Student: How can a nanobody grip a protein surface that mixes greasy side chains, charges of both signs and exposed backbone?

Tutor: It has to cover the nonpolar parts while giving any buried polar groups new partners in place of water. That is the problem at this site on a bacterial acyl-CoA thioesterase, where helices, a strand and loops meet. The structures and binding outcomes here all come from computation, not measurement.

Student: The target sequence is: MEGFNFVVPVEVRFRDLDLLGHVNNAVIITYLETARIRYRMALMETTSLADVGLILAEVTCTYRSPAYYGEVLEVGVRVSEIGNKSFVMEYRIEEQKTRRLVATARSVQVAYDYEHQQTVPLSDEFIARAEALEGRPLRRSAS

The starting nanobody is: QVQLVESGGGLVQPGRSLRLSCAASGYDIENSLTAWYRQAPGKQRELVASILIYMRPKYADSVKGRFTISRDNGKNTVYLQMNSLKPEDTAVYYCNVGFKGYWGQGTQVTVSS

Structure prediction before any mutation:
Amino acid sequence: MEGFNFVVPVEVRFRDLDLLGHVNNAVIITYLETARIRYRMALMETTSLADVGLILAEVTCTYRSPAYYGEVLEVGVRVSEIGNKSFVMEYRIEEQKTRRLVATARSVQVAYDYEHQQTVPLSDEFIARAEALEGRPLRRSAS
Amino acid sequence: QVQLVESGGGLVQPGRSLRLSCAASGYDIENSLTAWYRQAPGKQRELVASILIYMRPKYADSVKGRFTISRDNGKNTVYLQMNSLKPEDTAVYYCNVGFKGYWGQGTQVTVSS
């Protein structure tokens, strides 16, 4: 998948289908979440979901073609830019065998202190790990 | 306690193949960046290949098409398949895991007639 270094395969389950026989649009959003969580686990080198310190502020998904039972969808996910307290992730979903484009998407996550109920700056460690994984600078205001 | 044990090195003729193994204990490699480095006498240690779950492996230009990095999470082991070996591949090969970078002791690979 061009432009994406991190790609998570997701198998379409029978329960994912709507009455029209293709994956429900809302279920496509859950595939984005699966890939995003796997990205974070690799970024932080952990299997723990505890103390995430991030909230999802926005997700936008554009549906390009249906997906069907028995297909494997490849969900590419990347950090595209990093702000002071937030970062943007971009997504591309393709069917594994045919390379058919199923969806594109974008999300915004914000660093958040749940105890004090406020946004906080992203840590330098988080930014450094994201830039290492993506292989380029990601800060929005740089250069 | 983290231990990385490299094996599979040896003396081989040019054009032959070797498979290196790096068995990890005390550390789960599944979500960690894992790499092979090599160091020839009198040279700096250089990256040969790296692998991370859900990402395509990365290779040094000098080994692309000849070497393949892979992993077996069930055995907690990383492999380097080295085909079409050349004398310039002669080096000590090191396994490296994690963002903080644990290292093995290395395994010698010698390619000569």

Numbering each chain sequentially, what does the binder's S32→A in CDR1 do?

Tutor: It is predicted to strengthen binding. Serine only grazes the target's E45, whereas alanine rests against it, and the binder's N31 now reaches E45 too. Losing the hydroxyl may let the loop settle closer. This variant becomes the parent, the best design so far and the basis for further substitutions.

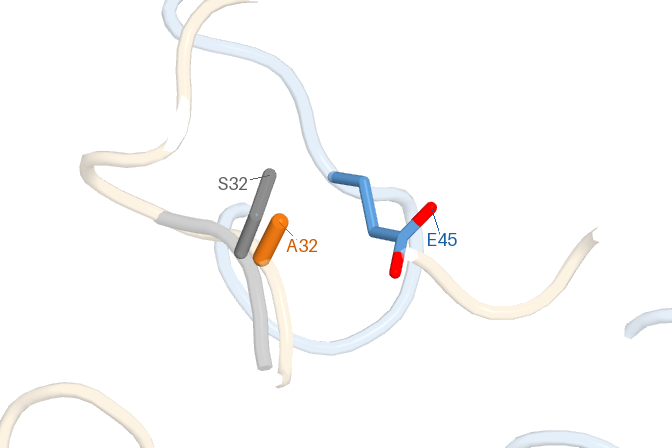
S32→A beside the target's E45, with the old side chain gray, the new one orange and target residues blue. Dashes in these pictures mark polar contacts in a single prediction; some don't hold up in repeat predictions, and the text doesn't count them.

Student: What about L52→K in the binder's CDR2?

Tutor: By the model, that variant is far more likely to bind. Leucine lies against the target's A42 and L133. Lysine gives up L133 but keeps A42, hydrogen-bonds to its backbone and forms a salt bridge with E45. The binder's N31 also gains contact with A42, and its L33 a backbone hydrogen bond to E45. A long side chain with a donor at its tip seems to suit these oxygens. This is the new parent.

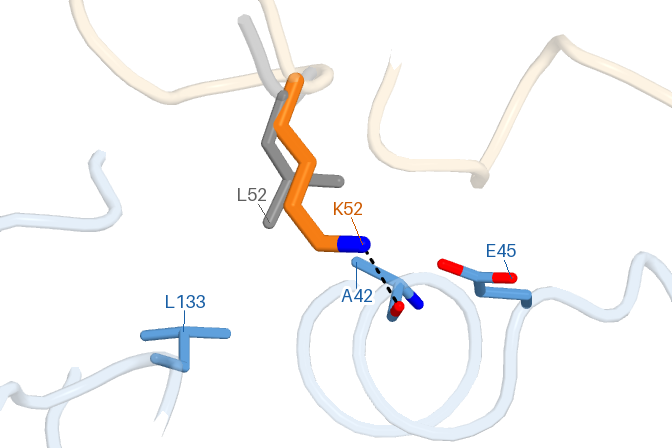
L52→K with the target's A42, E45 and L133.

Student: And N31→Y together with T34→S, both in CDR1?

Tutor: The pair is predicted to boost binding. N31 touches the target's M41, A42 and E45 and hydrogen-bonds to the T46 backbone. Tyrosine trades that bond for wider coverage, adding R38 and T47, while the binder's F99 picks up A132. Position 34 has no lasting target contact either way. The broad ring is a plausible cause, but neither substitution is tested alone. Both carry forward into the parent.

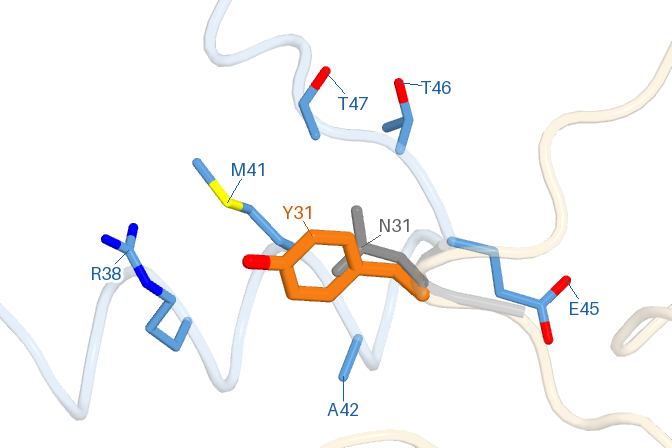
N31→Y among the target's R38, M41, A42, E45, T46 and T47.

Student: What happens with K52→D?

Tutor: Predicted binding weakens sharply, and the model cannot place the nanobody reliably. Aspartate cannot donate lysine's hydrogen bond to the target's A42 backbone, and it would bring negative charge near E45. Those are likely reasons, though there are no dependable new contacts to inspect.

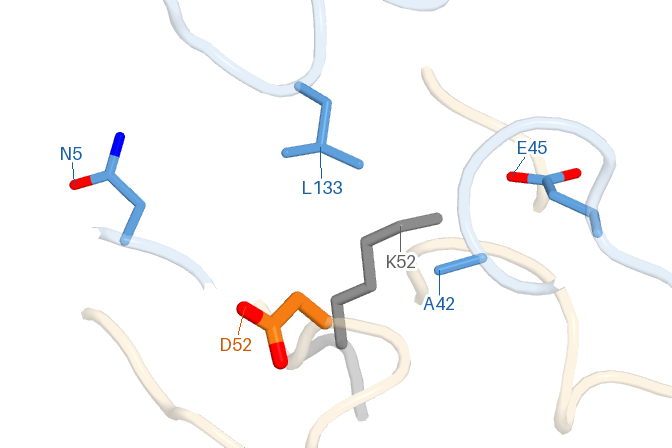
K52→D laid onto the parent's pose, with the target's N5, A42, E45 and L133.

Student: How does Y54→D in CDR2 fare?

Tutor: It is much less likely to bind, by the model, and again no trustworthy pose emerges. The parent's tyrosine spreads across the target's F6, V7, V8, P9 and R38, while its backbone hydrogen-bonds to that of V7. A short, charged side chain is probably poor cover for this largely nonpolar patch, even with an arginine nearby.

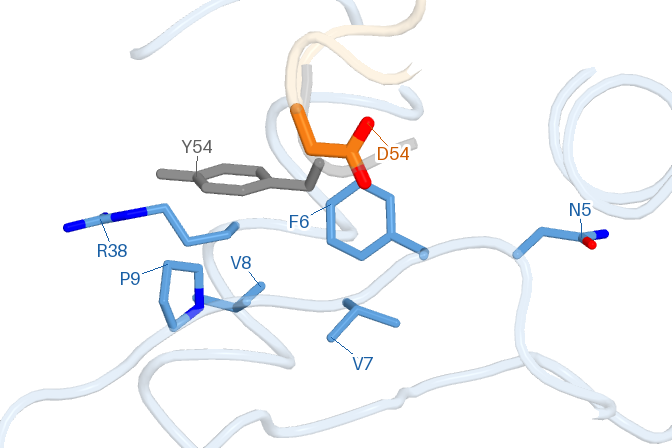
Y54→D laid onto the parent's pose, with the target's N5 through P9 and R38.

Student: What does Y27→F in CDR1 do?

Tutor: Predicted binding stays about the same. Tyrosine hydrogen-bonds to the target's E45, while phenylalanine, lacking the hydroxyl, merely brushes it. That bond appears dispensable, perhaps because E45 has other partners. The parent keeps Y27.

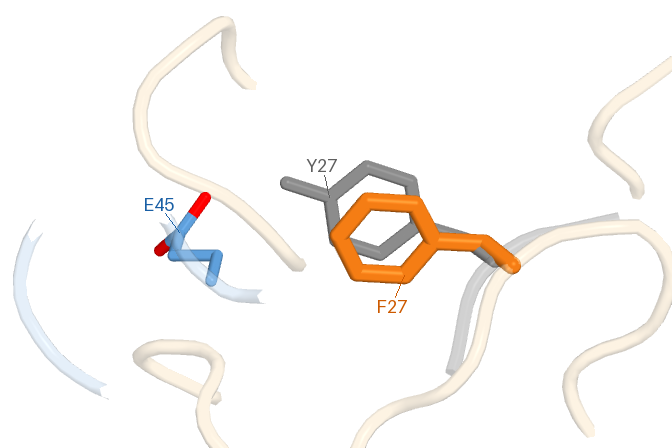
Y27→F beside the target's E45.

Student: And Y54→S?

Tutor: This substitution is predicted to diminish binding. Serine keeps the backbone hydrogen bond to the target's V7 and still touches F6, but loses the packing against V7, V8, P9 and R38. Backbone pairing alone apparently cannot make up for the ring.

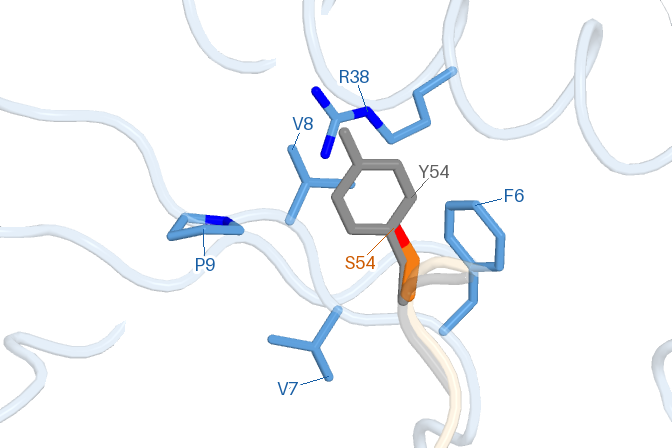
Y54→S with the target's F6, V7, V8, P9 and R38.

Student: Suppose Y31→D comes with A32→S.

Tutor: The model makes that variant far less likely to bind. D31 retains only the target's M41 and E45 from tyrosine's wide footprint, while S32 still rests against E45. The binder's K52 loses its salt bridge, and F99 loses A132. Less coverage and an acid beside E45 could both hurt, but the pair also undoes the earlier favorable alanine, so the blame cannot be divided.

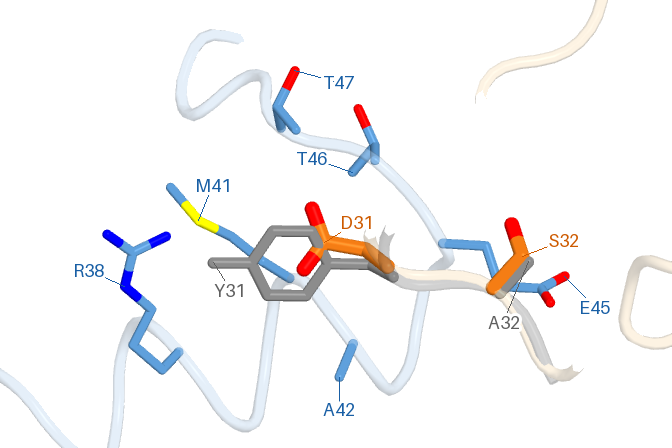
Y31→D and A32→S with the target's R38, M41, A42, E45, T46 and T47.

Student: What about G98→S in CDR3?

Tutor: The model sees essentially no change in binding. Glycine hardly reaches the target's E45, and serine adds a hydrogen bond to it. The new bond may only repay the cost of displacing water. G98 stays in the parent.

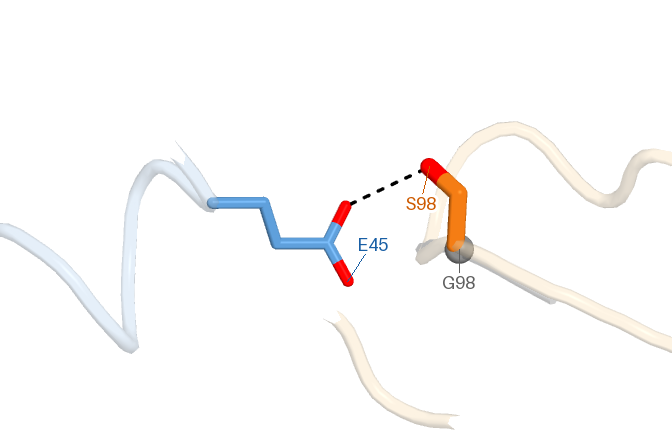
G98→S beside the target's E45.

Student: And F99→D, next door?

Tutor: That is predicted to weaken binding. Phenylalanine lies along the target's A128, R129 and A132, with a backbone hydrogen bond to E45. Aspartate keeps that bond, touches E45 and R129 and forms a salt bridge with R129. However, it loses both alanines and sits near the negative E45 and E125, and the binder's A32 slips off E45. One salt bridge seems insufficient to offset lost packing and repulsion.

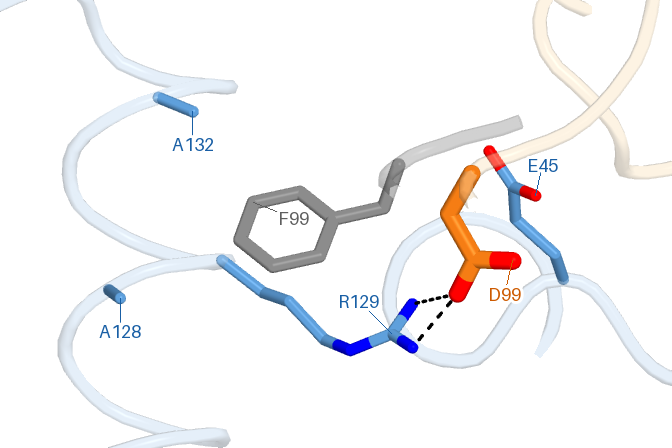
F99→D with the target's E45, A128, R129 and A132.

Student: How about Y54→L?

Tutor: Leucine makes the nanobody less likely to bind, by the model. It preserves the backbone bond to the target's V7 and contacts with F6, V8 and R38, but no longer covers V7 or P9. Being hydrophobic seems not to be enough without the ring's reach and flat shape.

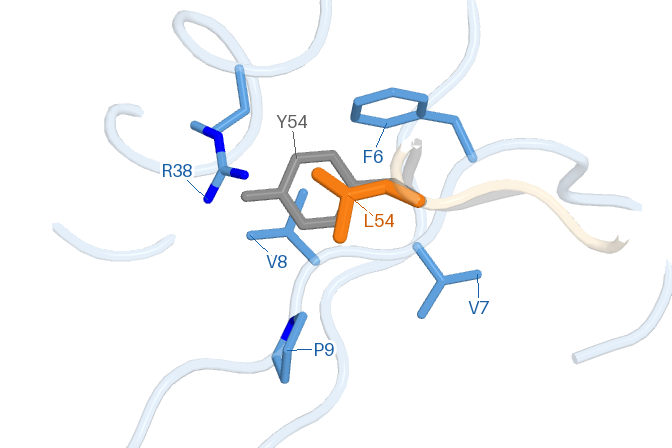
Y54→L with the target's F6, V7, V8, P9 and R38.

Student: What of Y31→V combined with M55→W in CDR2?

Tutor: Together they are predicted to diminish binding greatly. Valine touches the target's M41, E45 and T46 but gives up R38, A42 and T47. Tryptophan keeps methionine's contacts with N5, F6 and L133 and adds Y39. The binder's K52 gains L133, while A32 loses E45. Lost coverage at 31 or extra bulk at 55 could be responsible, and this pair cannot tell them apart.

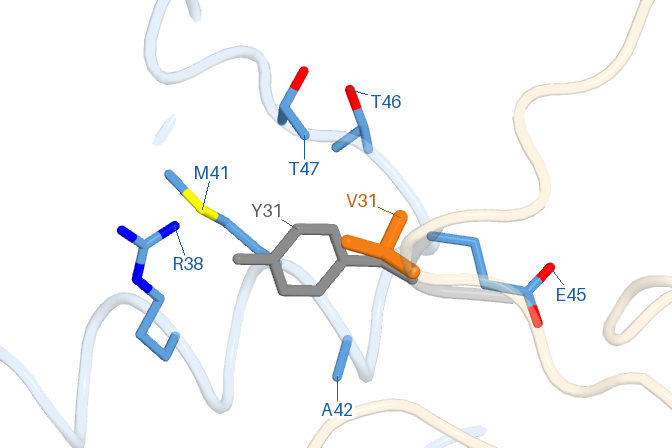
Y31→V with the target's R38, M41, A42, E45, T46 and T47.

Student: What does K52→Q give?

Tutor: Predicted binding is about level with the parent, which keeps lysine. Glutamine loses the salt bridge to the target's E45 and the packing against A42, yet still hydrogen-bonds to the A42 backbone. Neither leucine nor aspartate can donate that bond, so the comparison suggests it matters more than positive charge.

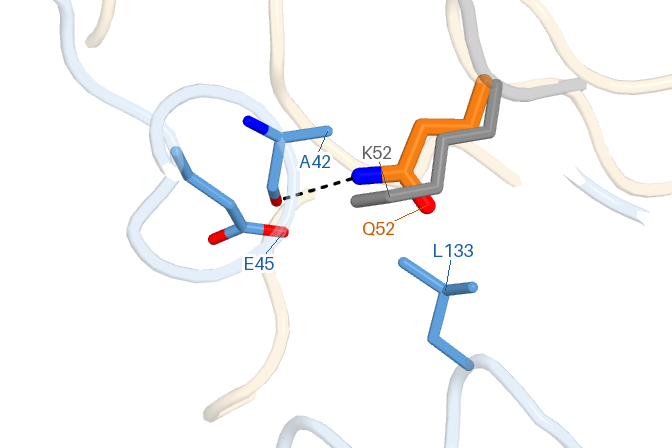
K52→Q with the target's A42, E45 and L133.

Student: And Y54→V?

Tutor: A large drop in binding is predicted, with no reliable placement of the nanobody. Valine is presumably too short to reproduce tyrosine's coverage of the target's strand and R38. The contacts do not explain why it fares worse than the smaller serine.

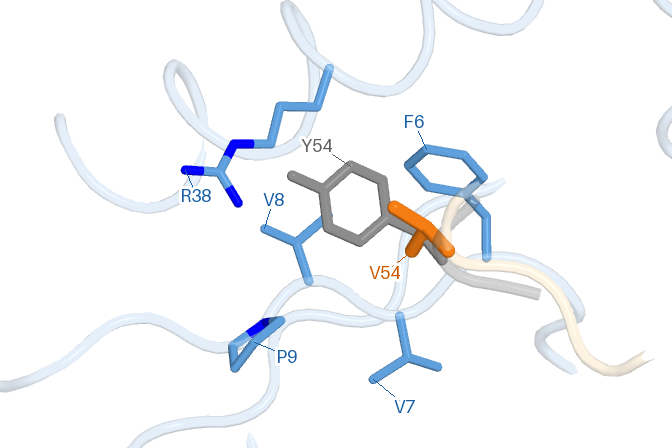
Y54→V with the target's F6, V7, V8, P9 and R38.

Student: What about A32→M with Y54→H?

Tutor: By the model, this variant is less likely to bind. Methionine lies against the target's E45, as alanine does, and the binder's Y27 shifts its hydrogen bond to the E45 backbone. Histidine keeps F6, V8, R38 and the backbone bond to V7, but loses packing on V7 and P9. That resembles leucine's footprint, though methionine may also contribute to the decline.

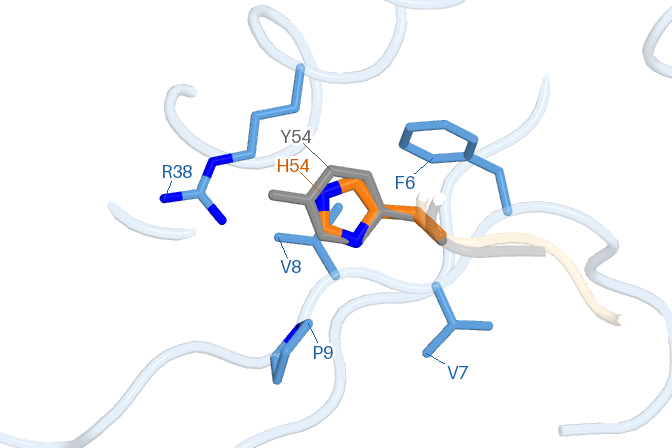
Y54→H with the target's F6, V7, V8, P9 and R38.

Student: And K100→R with G101→K in CDR3?

Tutor: The model predicts weaker binding. K100 only skims the target's E125 and R129, and neither new side chain makes a lasting target contact. Elsewhere, the binder's A32 loses E45, K52 loses its salt bridge and F99 loses A128. The effect may be indirect, perhaps through a change in loop shape.

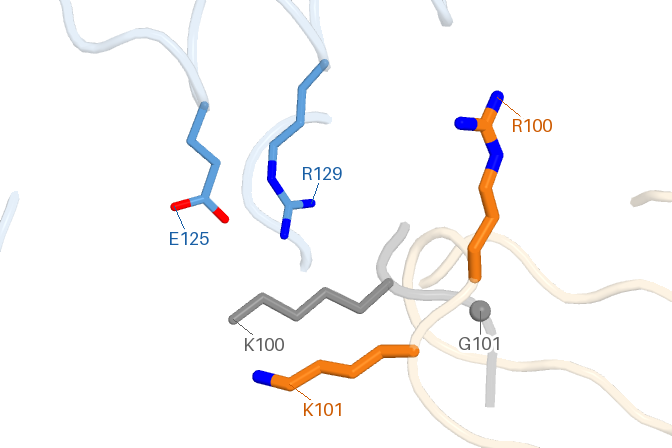
K100→R and G101→K with the target's E125 and R129.

Student: Which design comes out best overall?

Tutor: The parent carrying N31→Y, S32→A, T34→S and L52→K. By the model, it is far more likely to bind than the start, and its interface is confidently predicted. Its sequence is: QVQLVESGGGLVQPGRSLRLSCAASGYDIEYALSAWYRQAPGKQRELVASIKIYMRPKYADSVKGRFTISRDNGKNTVYLQMNSLKPEDTAVYYCNVGFKGYWGQGTQVTVSS

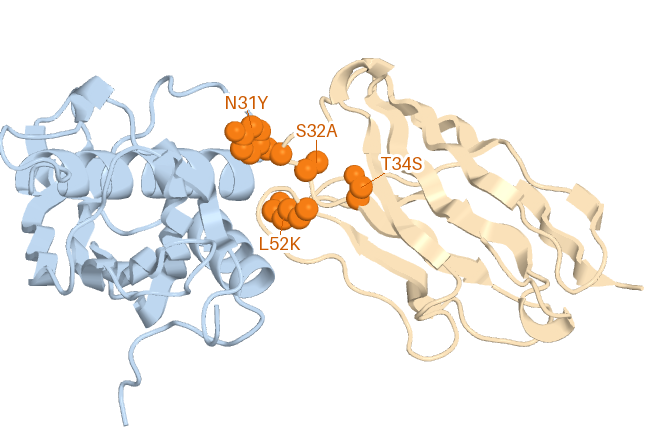
The whole final complex, with the target pale blue, the binder pale orange and side chains that differ from the start as orange spheres.

Student: So what does this target want from a binder?

Tutor: The predictions favor broad rings on its nonpolar surfaces and a well-placed hydrogen-bond donor between them. Binder position 54 does best with tyrosine, covering the target's F6 through P9 and R38 while pairing with the V7 backbone. Position 52 wants a long donor, lysine or glutamine, that reaches the A42 backbone. Phenylalanine suits 99, against A128, R129 and A132, and alanine beats serine at 32, beside E45. Tyrosine at 31 and methionine at 55 also carry the modelled interface, though the evidence for each comes only from paired substitutions.

The predictions argue against shrinking those rings, or putting aspartate at 52, 54 or 99, and probably 31. The target's E45 has many partners, but adding or removing one side-chain hydrogen bond to it changes little, so preserving coverage looks more valuable than collecting polar contacts.